# Single replacements in a minibinder against a YdhG-like protein

The target is a YdhG-like domain-containing protein from Actinomycetes.

Target sequence: MATVDEFLDSLSPREHRAKLEEILNWVARTWPEMELVVKWNQPMFLHHGTFIIGFSAFPKNIAVAPEPALIDRMRGDIEASGYTTTQRLFRIGWTDPIDYSLLTRIIETQISEKATVTTLWRP

Starting minibinder sequence: SIEKEYQKYLKIADKLADKMRKALKAGNKKLEDKYLDDGWVLAQQLGEHLPEEQSYRAYNIFFKAAQ

Backbone model:
Amino acid sequence: MATVDEFLDSLSPREHRAKLEEILNWVARTWPEMELVVKWNQPMFLHHGTFIIGFSAFPKNIAVAPEPALIDRMRGDIEASGYTTTQRLFRIGWTDPIDYSLLTRIIETQISEKATVTTLWRP
Amino acid sequence: SIEKEYQKYLKIADKLADKMRKALKAGNKKLEDKYLDDGWVLAQQLGEHLPEEQSYRAYNIFFKAAQ
């Protein structure tokens, strides 16, 4: 089973490790009630068993996965922060600043909308 | 069986990897976005249907292609 440290140690270059570690640590400190797990080489945060947000490391960027329903509603805000979107993901470039205000809104929206969800994904 | 399901997902991952490699070579940004999304869905399906090691192995076929 991969640990968070094993995932971070797999990242190269050192700058990628540092940037993703910064985000993961910040999320964990800000919402200590969420569980951080690494599944399928992807760190993800769960709230009472339900998926809130996940991260993947790619050569050009971090891909952030807050579920497609949230992307649809917040695409304008996400793109205004300078991040490109797909239907399911948005991209934080390795040299882009991290928009913590945006991440806060995304995570709190997910927690609020999924407050009664007990399955991993939205029904 | 787990082995049959694993072989099924290996084929799915391989097809998706081929599609992603072609999209990247062609510079087709719309297809790159689509196949990245499909890769995220693949990761979920792998985790729901396979043990962790097989899930990781199948996913890495796609992940390496998305370079």

All structures and effects on binding described here are computed, so they are plausible estimates and not measurements.

## Round 1: D37W

D37W puts tryptophan in the binder's second helix. The original Asp37 hydrogen-bonds to target Thr86 and to the backbone of Gln87 and Arg88, resting against that loop. With D37W, the binder may well bind the target far less avidly. The variant cannot be placed reliably on the target, probably because a bulky indole cannot accept the hydrogen bonds that a compact carboxylate does. The starting sequence remains the working design.

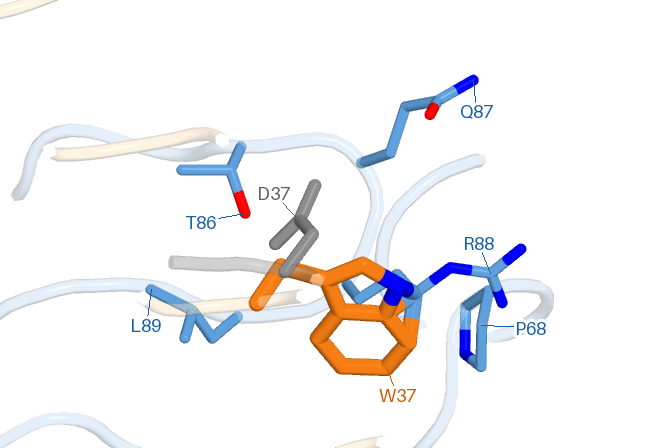
D37W beside target Thr86, Gln87, Arg88 and Leu89, with the old side chain in gray, the new one in orange and target residues in blue. The close-ups each come from a single predicted structure, whose polar contacts are dashed; only those that persist from model to model count as bonds in the text.

## Round 2: A66K

Near the end of the binder's third helix, A66K replaces an alanine that lies against target Phe58. With A66K, the binder is expected to bind less tightly. No dependable bound arrangement emerges. A methyl group plausibly suits this aromatic surface better than a long side chain with a polar tip, and Ala66 stays.

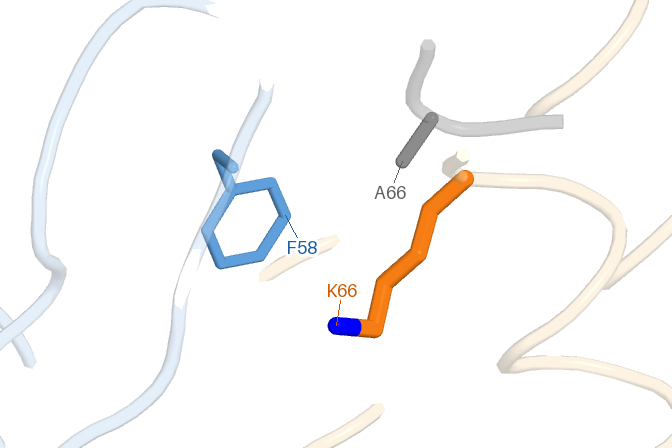
A66K with target Phe58.

## Round 3: D33Y

Binder Asp33, in the second helix, touches target Thr86 and forms a salt bridge with Arg91. D33Y exchanges it for tyrosine. The mutation is predicted to compromise affinity for the target severely. The modelled complex is too uncertain to assign contacts, but a large neutral ring presumably gives up both the charge pairing and the fit of the short aspartate. The replacement is dropped.

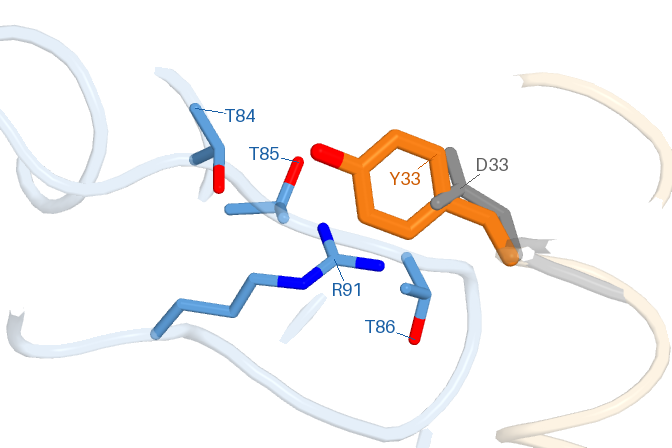
D33Y, laid onto the earlier design's pose, near target Thr84, Thr85, Thr86 and Arg91.

## Round 4: D33T

D33T puts a small polar residue in place of the same aspartate, next to target Thr86 and Arg91. The variant's engagement with the target likely fades. Its position on the target is again unresolved. Threonine cannot form the salt bridge, although its modest size may explain why it costs less than tyrosine. The working design keeps Asp33.

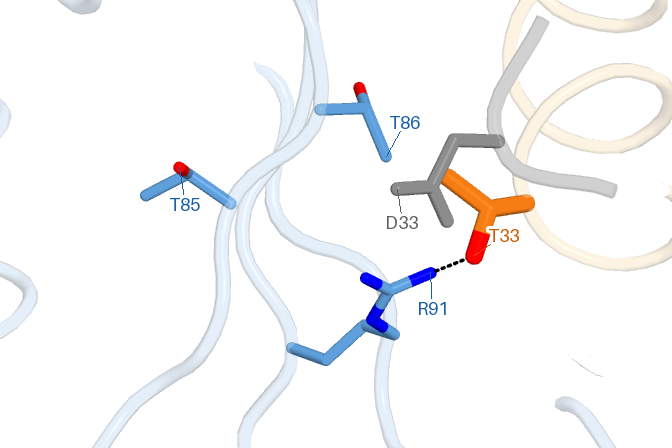
D33T with target Thr85, Thr86 and Arg91.

## Round 5: D33K

D33K introduces lysine where the binder's aspartate pairs with target Arg91 and touches Thr86. Predicted binding with D33K worsens sharply. The variant has no well-defined docking arrangement. A likely reason is that a long, positive side chain turns attraction to Arg91 into repulsion. The working design is unchanged.

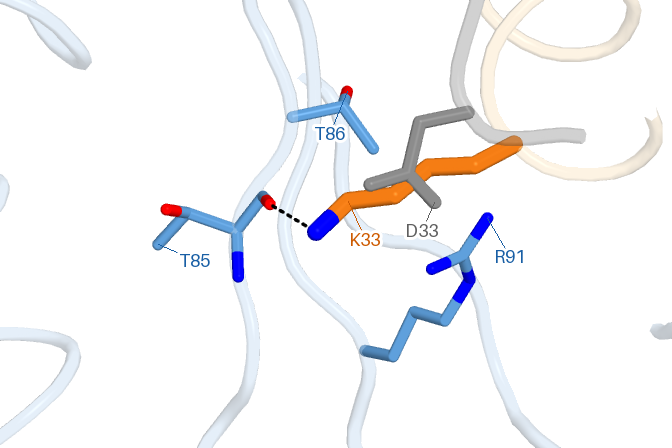
D33K near target Thr85, Thr86 and Arg91.

## Round 6: S55V

S55V places valine in the binder's third helix, where Ser55 only grazes target Trp40. With S55V, the binder may well bind the target about as before. Val55 makes fuller contact with that tryptophan. Elsewhere, the binder's own Trp40 loses contact with target Leu89, and binder Glu48 loses its hydrogen bond to target Trp121. The gain and losses may cancel, and Ser55 is retained.

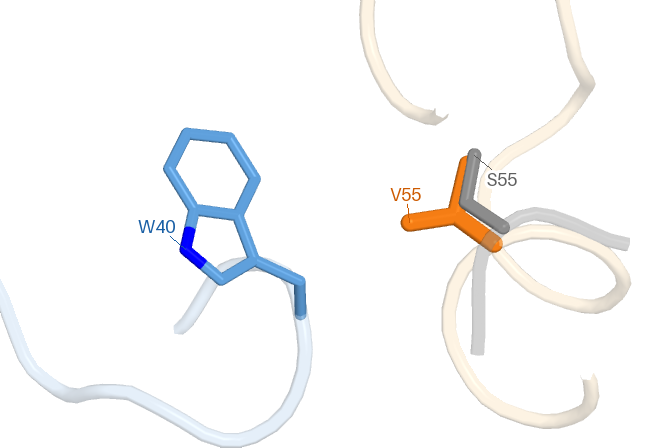
S55V beside target Trp40.

## Round 7: Q67W

Q67W changes the binder's last residue, a glutamine just beyond the third helix that leans on target Pro59. With Q67W, the binder is expected to bind less tightly. Trp67 also lies against Pro59, so the larger side chain finds no additional partner, and the contacts do not explain the decline. Gln67 stays.

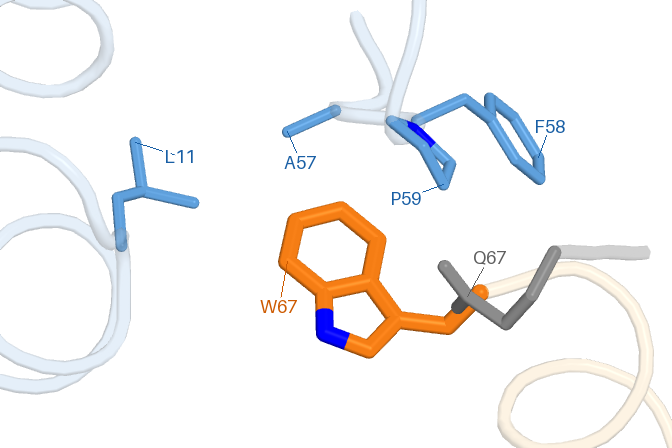
Q67W with target Leu11, Ala57, Phe58 and Pro59.

## Round 8: G47S

G47S adds a small hydroxyl-bearing side chain to the binder's second helix, where Gly47 scarcely reaches target Trp40. The mutation is predicted to boost affinity for the target greatly. Ser47 settles against target Trp40 and hydrogen-bonds to target Trp121, while binder Glu48 trades its own hydrogen bond to Trp121 for a packing contact.

Serine probably fills space that glycine leaves open while giving the indole a well-placed polar partner. Replacing a flexible glycine may also steady the helix. G47S enters the working design, and subsequent replacements are made on this background.

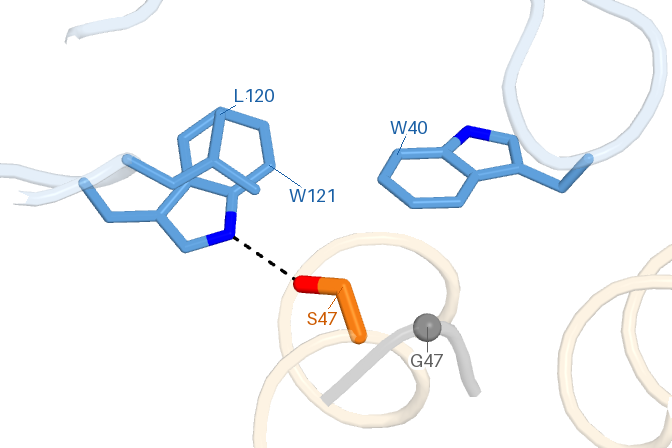
G47S among target Trp40, Leu120 and Trp121.

## Round 9: Q44R

Binder Gln44, in the second helix, rests against target Trp121, and Q44R makes it longer and positively charged. The variant's engagement with the target likely weakens. Arg44 keeps the Trp121 contact and adds a hydrogen bond to the backbone of target Arg122, so the contacts alone do not account for the loss. The cost of ordering and partly desolvating an arginine may outweigh the new bond. Gln44 is kept.

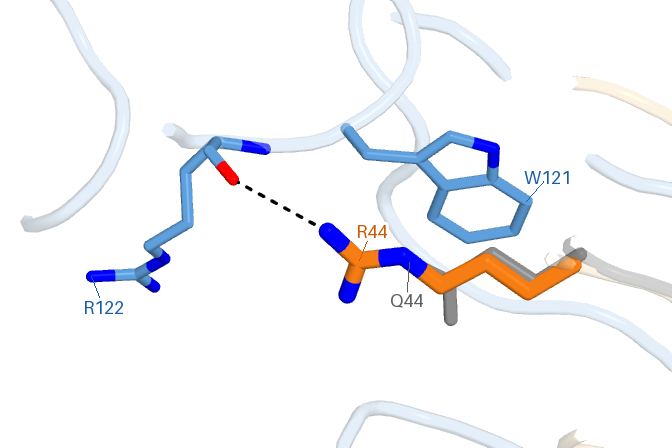
Q44R beside target Trp121 and Arg122.

## Round 10: Y59V

Y59V puts valine in the binder's third helix. In the working design, Tyr59 lies against target Trp40 and Gln42 and hydrogen-bonds to the latter. Modelled binding with Y59V worsens. Val59 still meets Trp40 but has no contact with Gln42, which suggests that tyrosine's reach and broad ring are useful here. The replacement is not carried forward.

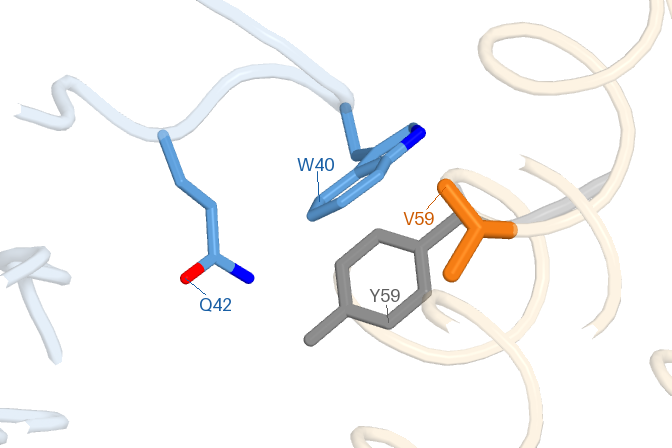
Y59V with target Trp40 and Gln42.

## Round 11: D33E

D33E keeps the negative charge and adds one methylene to the binder residue that touches target Thr86 and pairs with Arg91. With D33E, the binder may well bind the target much less avidly. No trustworthy complex is obtained. Charge alone therefore seems insufficient, and the carboxylate probably has to sit at the distance from the helix that aspartate provides. Asp33 remains.

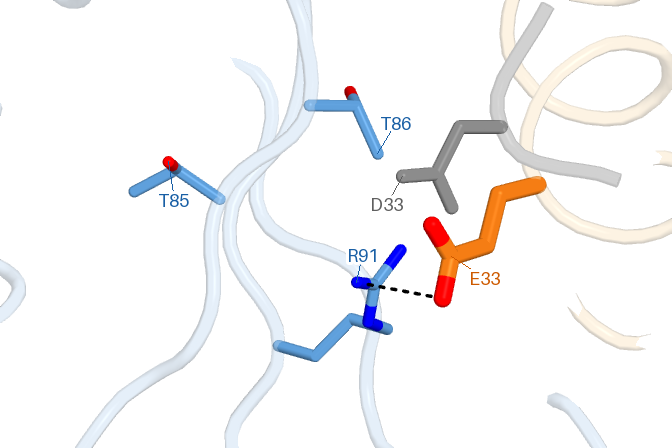
D33E next to target Thr85, Thr86 and Arg91.

## Round 12: Q44V

Q44V substitutes a short, branched, nonpolar side chain for the binder glutamine that contacts target Trp121. With Q44V, the binder is expected to bind about as tightly. Val44 preserves that contact, although binder Trp40 no longer touches target Gln42. Position 44 appears to need an uncharged surface against the indole more than it needs an amide. With no clear gain, the working design keeps Gln44.

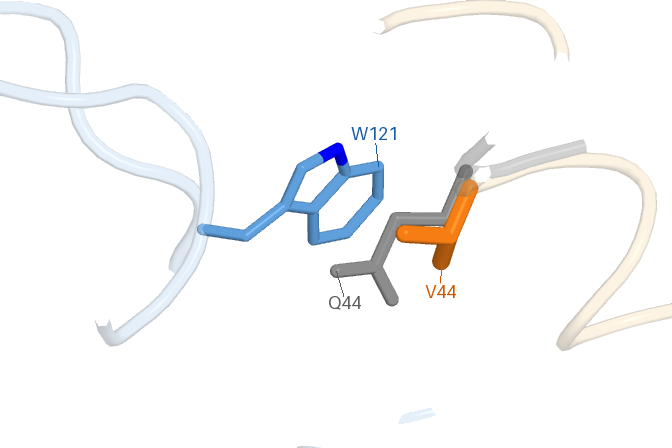
Q44V with target Trp121.

## Round 13: A66Q

A66Q introduces a neutral, polar side chain where binder Ala66 meets target Phe58. The mutation is predicted to compromise affinity for the target heavily. Gln66 still touches Phe58, but binder Phe63 loses its contact with that ring, and binder Tyr56 shifts from target Asn41 to Met1 and Lys39. A longer residue here may displace the third helix, which would also fit the loss with lysine. Ala66 is retained.

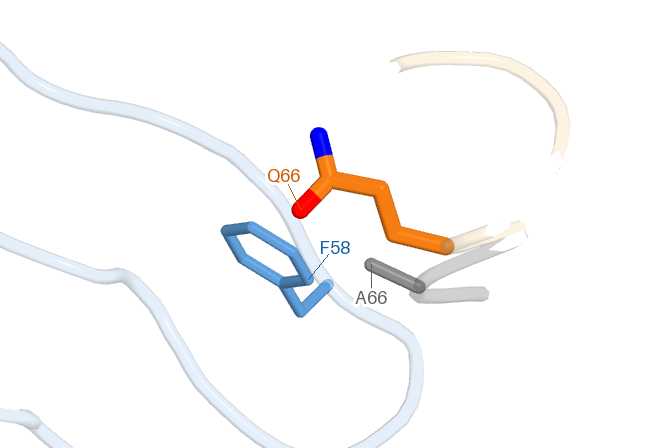
A66Q beside target Phe58.

## Round 14: E48D

E48D shortens an acidic side chain in the binder's second helix, where Glu48 now lies along target Trp121. The variant's engagement with the target likely fades. Asp48 only skims Trp121, and binder Tyr56 loses contact with target Asn41. Glutamate's extra methylene probably supplies the reach needed to cover the indole, and Glu48 stays.

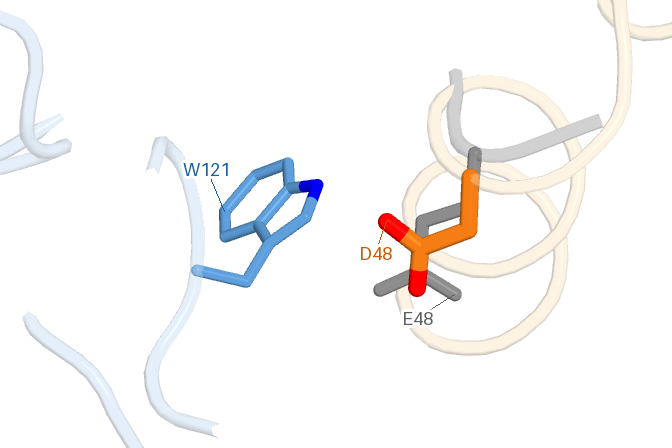
E48D near target Trp121.

## Round 15: D37Q

D37Q puts glutamine in place of the binder aspartate that hydrogen-bonds to target Thr86 and the backbone of Gln87 and Arg88. Computed binding with D37Q worsens greatly. The variant's placement is too doubtful for its contacts to be read. Glutamine can form hydrogen bonds, so this result and that for tryptophan suggest that the loop prefers a short, charged acceptor. The working design keeps Asp37.

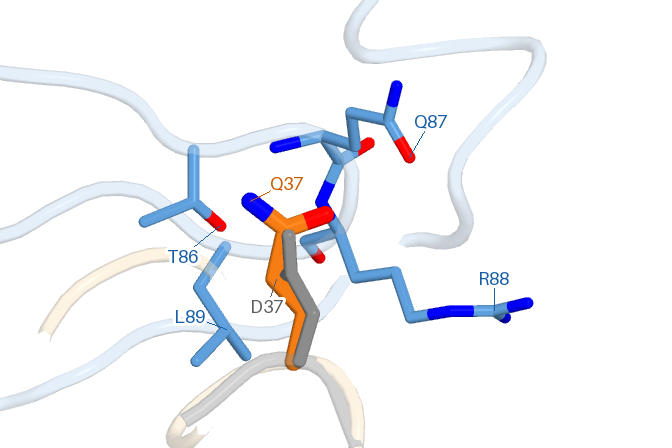
D37Q, superimposed on the earlier design's pose, with target Thr86, Gln87, Arg88 and Leu89.

## Round 16: D33W

D33W brings a broad aromatic side chain to the site where binder Asp33 contacts target Thr86 and forms its salt bridge with Arg91. With D33W, the binder may well bind the target far less avidly. Trp33 touches target Asn61, Thr86, Leu89 and Arg91, but the salt bridge is gone. Binder Leu36 parts from target Leu89, and binder Asp37 gains packing against Thr86 while losing both its contact and its backbone hydrogen bond with Gln87. The added surface apparently cannot repay the lost charge pair and the disturbed neighbors. The replacement is dropped.

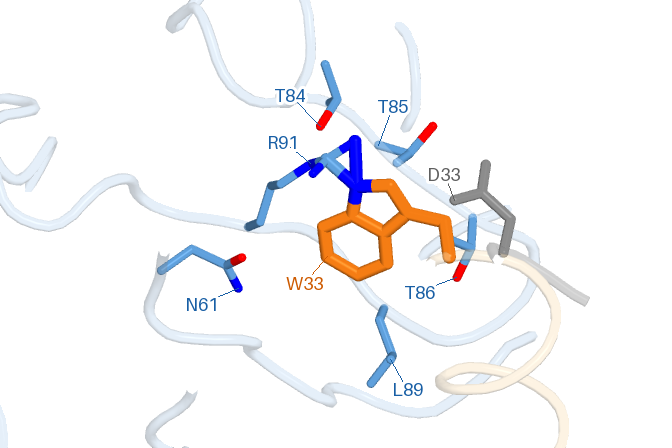
D33W among target Asn61, Thr86, Leu89 and Arg91.

## Round 17: Q67N

Q67N shortens the binder's terminal glutamine, which in the working design only brushes target Ala57, Phe58 and Pro59. With Q67N, the binder is expected to bind much less tightly. Asn67 sits against Phe58, a change that offers no clear explanation for so large a loss. Gln67 is kept.

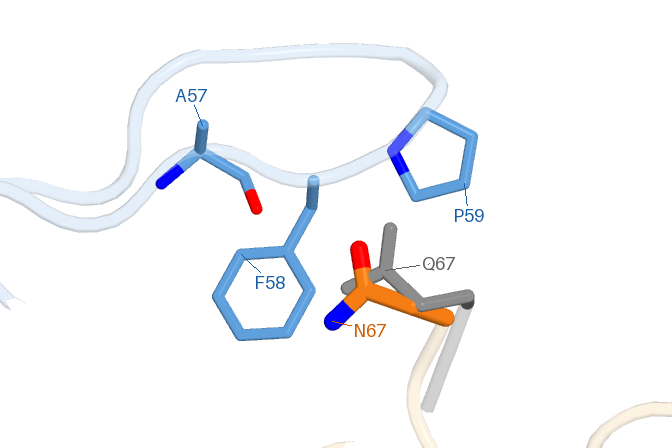
Q67N with target Ala57, Phe58 and Pro59.

## Round 18: Y56N

Y56N exchanges an aromatic ring for a small amide in the binder's third helix, where Tyr56 contacts target Trp40 and Asn41. The mutation is predicted to boost affinity for the target. Asn56 gives up the Asn41 contact but stays against target Trp40 and hydrogen-bonds to its backbone. A short amide plausibly matches the exposed main chain of this loop better than tyrosine does. Y56N joins the working design.

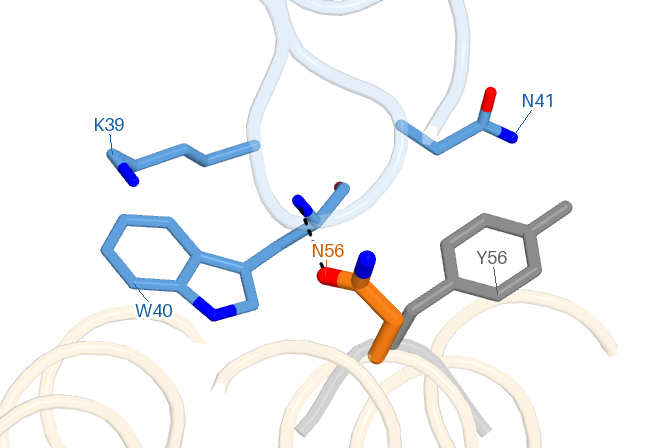
Y56N beside target Lys39, Trp40 and Asn41.

## The design with G47S and Y56N

The best design overall carries G47S and Y56N and is predicted to bind far better than the starting minibinder, with a confidently modelled interface.

Final sequence: SIEKEYQKYLKIADKLADKMRKALKAGNKKLEDKYLDDGWVLAQQLSEHLPEEQSNRAYNIFFKAAQ

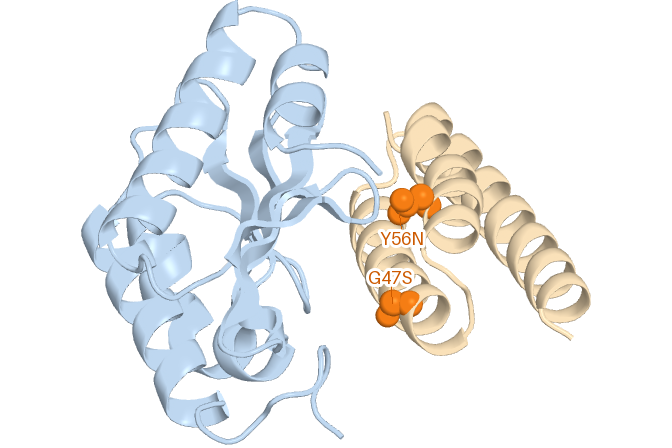
The whole final complex, with the target in pale blue, the binder in pale orange and the side chains from G47S and Y56N as orange spheres.

## What the target wants from a binder

The predictions favor two aspartates on the binder's second helix: Asp33 to pair with target Arg91, and Asp37 to hydrogen-bond to the target loop from Thr86 to Arg88. Both length and charge seem to matter, since every replacement tried at either site lowers predicted binding, even glutamate at position 33. Nearby, binder Leu36 contacts target Phe58 and Leu89, and binder Trp40 lies among target Gln42, Phe51, Ala65, Arg88 and Trp121, although neither position is tested by a replacement.

Around target Trp40 and Trp121, the predictions favor small polar residues that both pack and hydrogen-bond, namely serine at binder position 47 and asparagine at 56. Longer reach is preferred at 48 and 59, where glutamate outperforms aspartate and tyrosine outperforms valine. Valine is tolerated at 44 and 55 without clear benefit. Near target Phe58 and Pro59, the preferred binder residues are a small alanine at 66 and, for unclear reasons, glutamine at 67.

The predictions argue against altering either aspartate, placing long polar side chains at 66, putting arginine at 44, or ending the chain in tryptophan or asparagine. Extra contacts alone are a poor guide, as Trp33 and Arg44 both add them while lowering predicted affinity. The favored replacements add a hydrogen bond from a compact side chain and leave the aspartate contacts intact.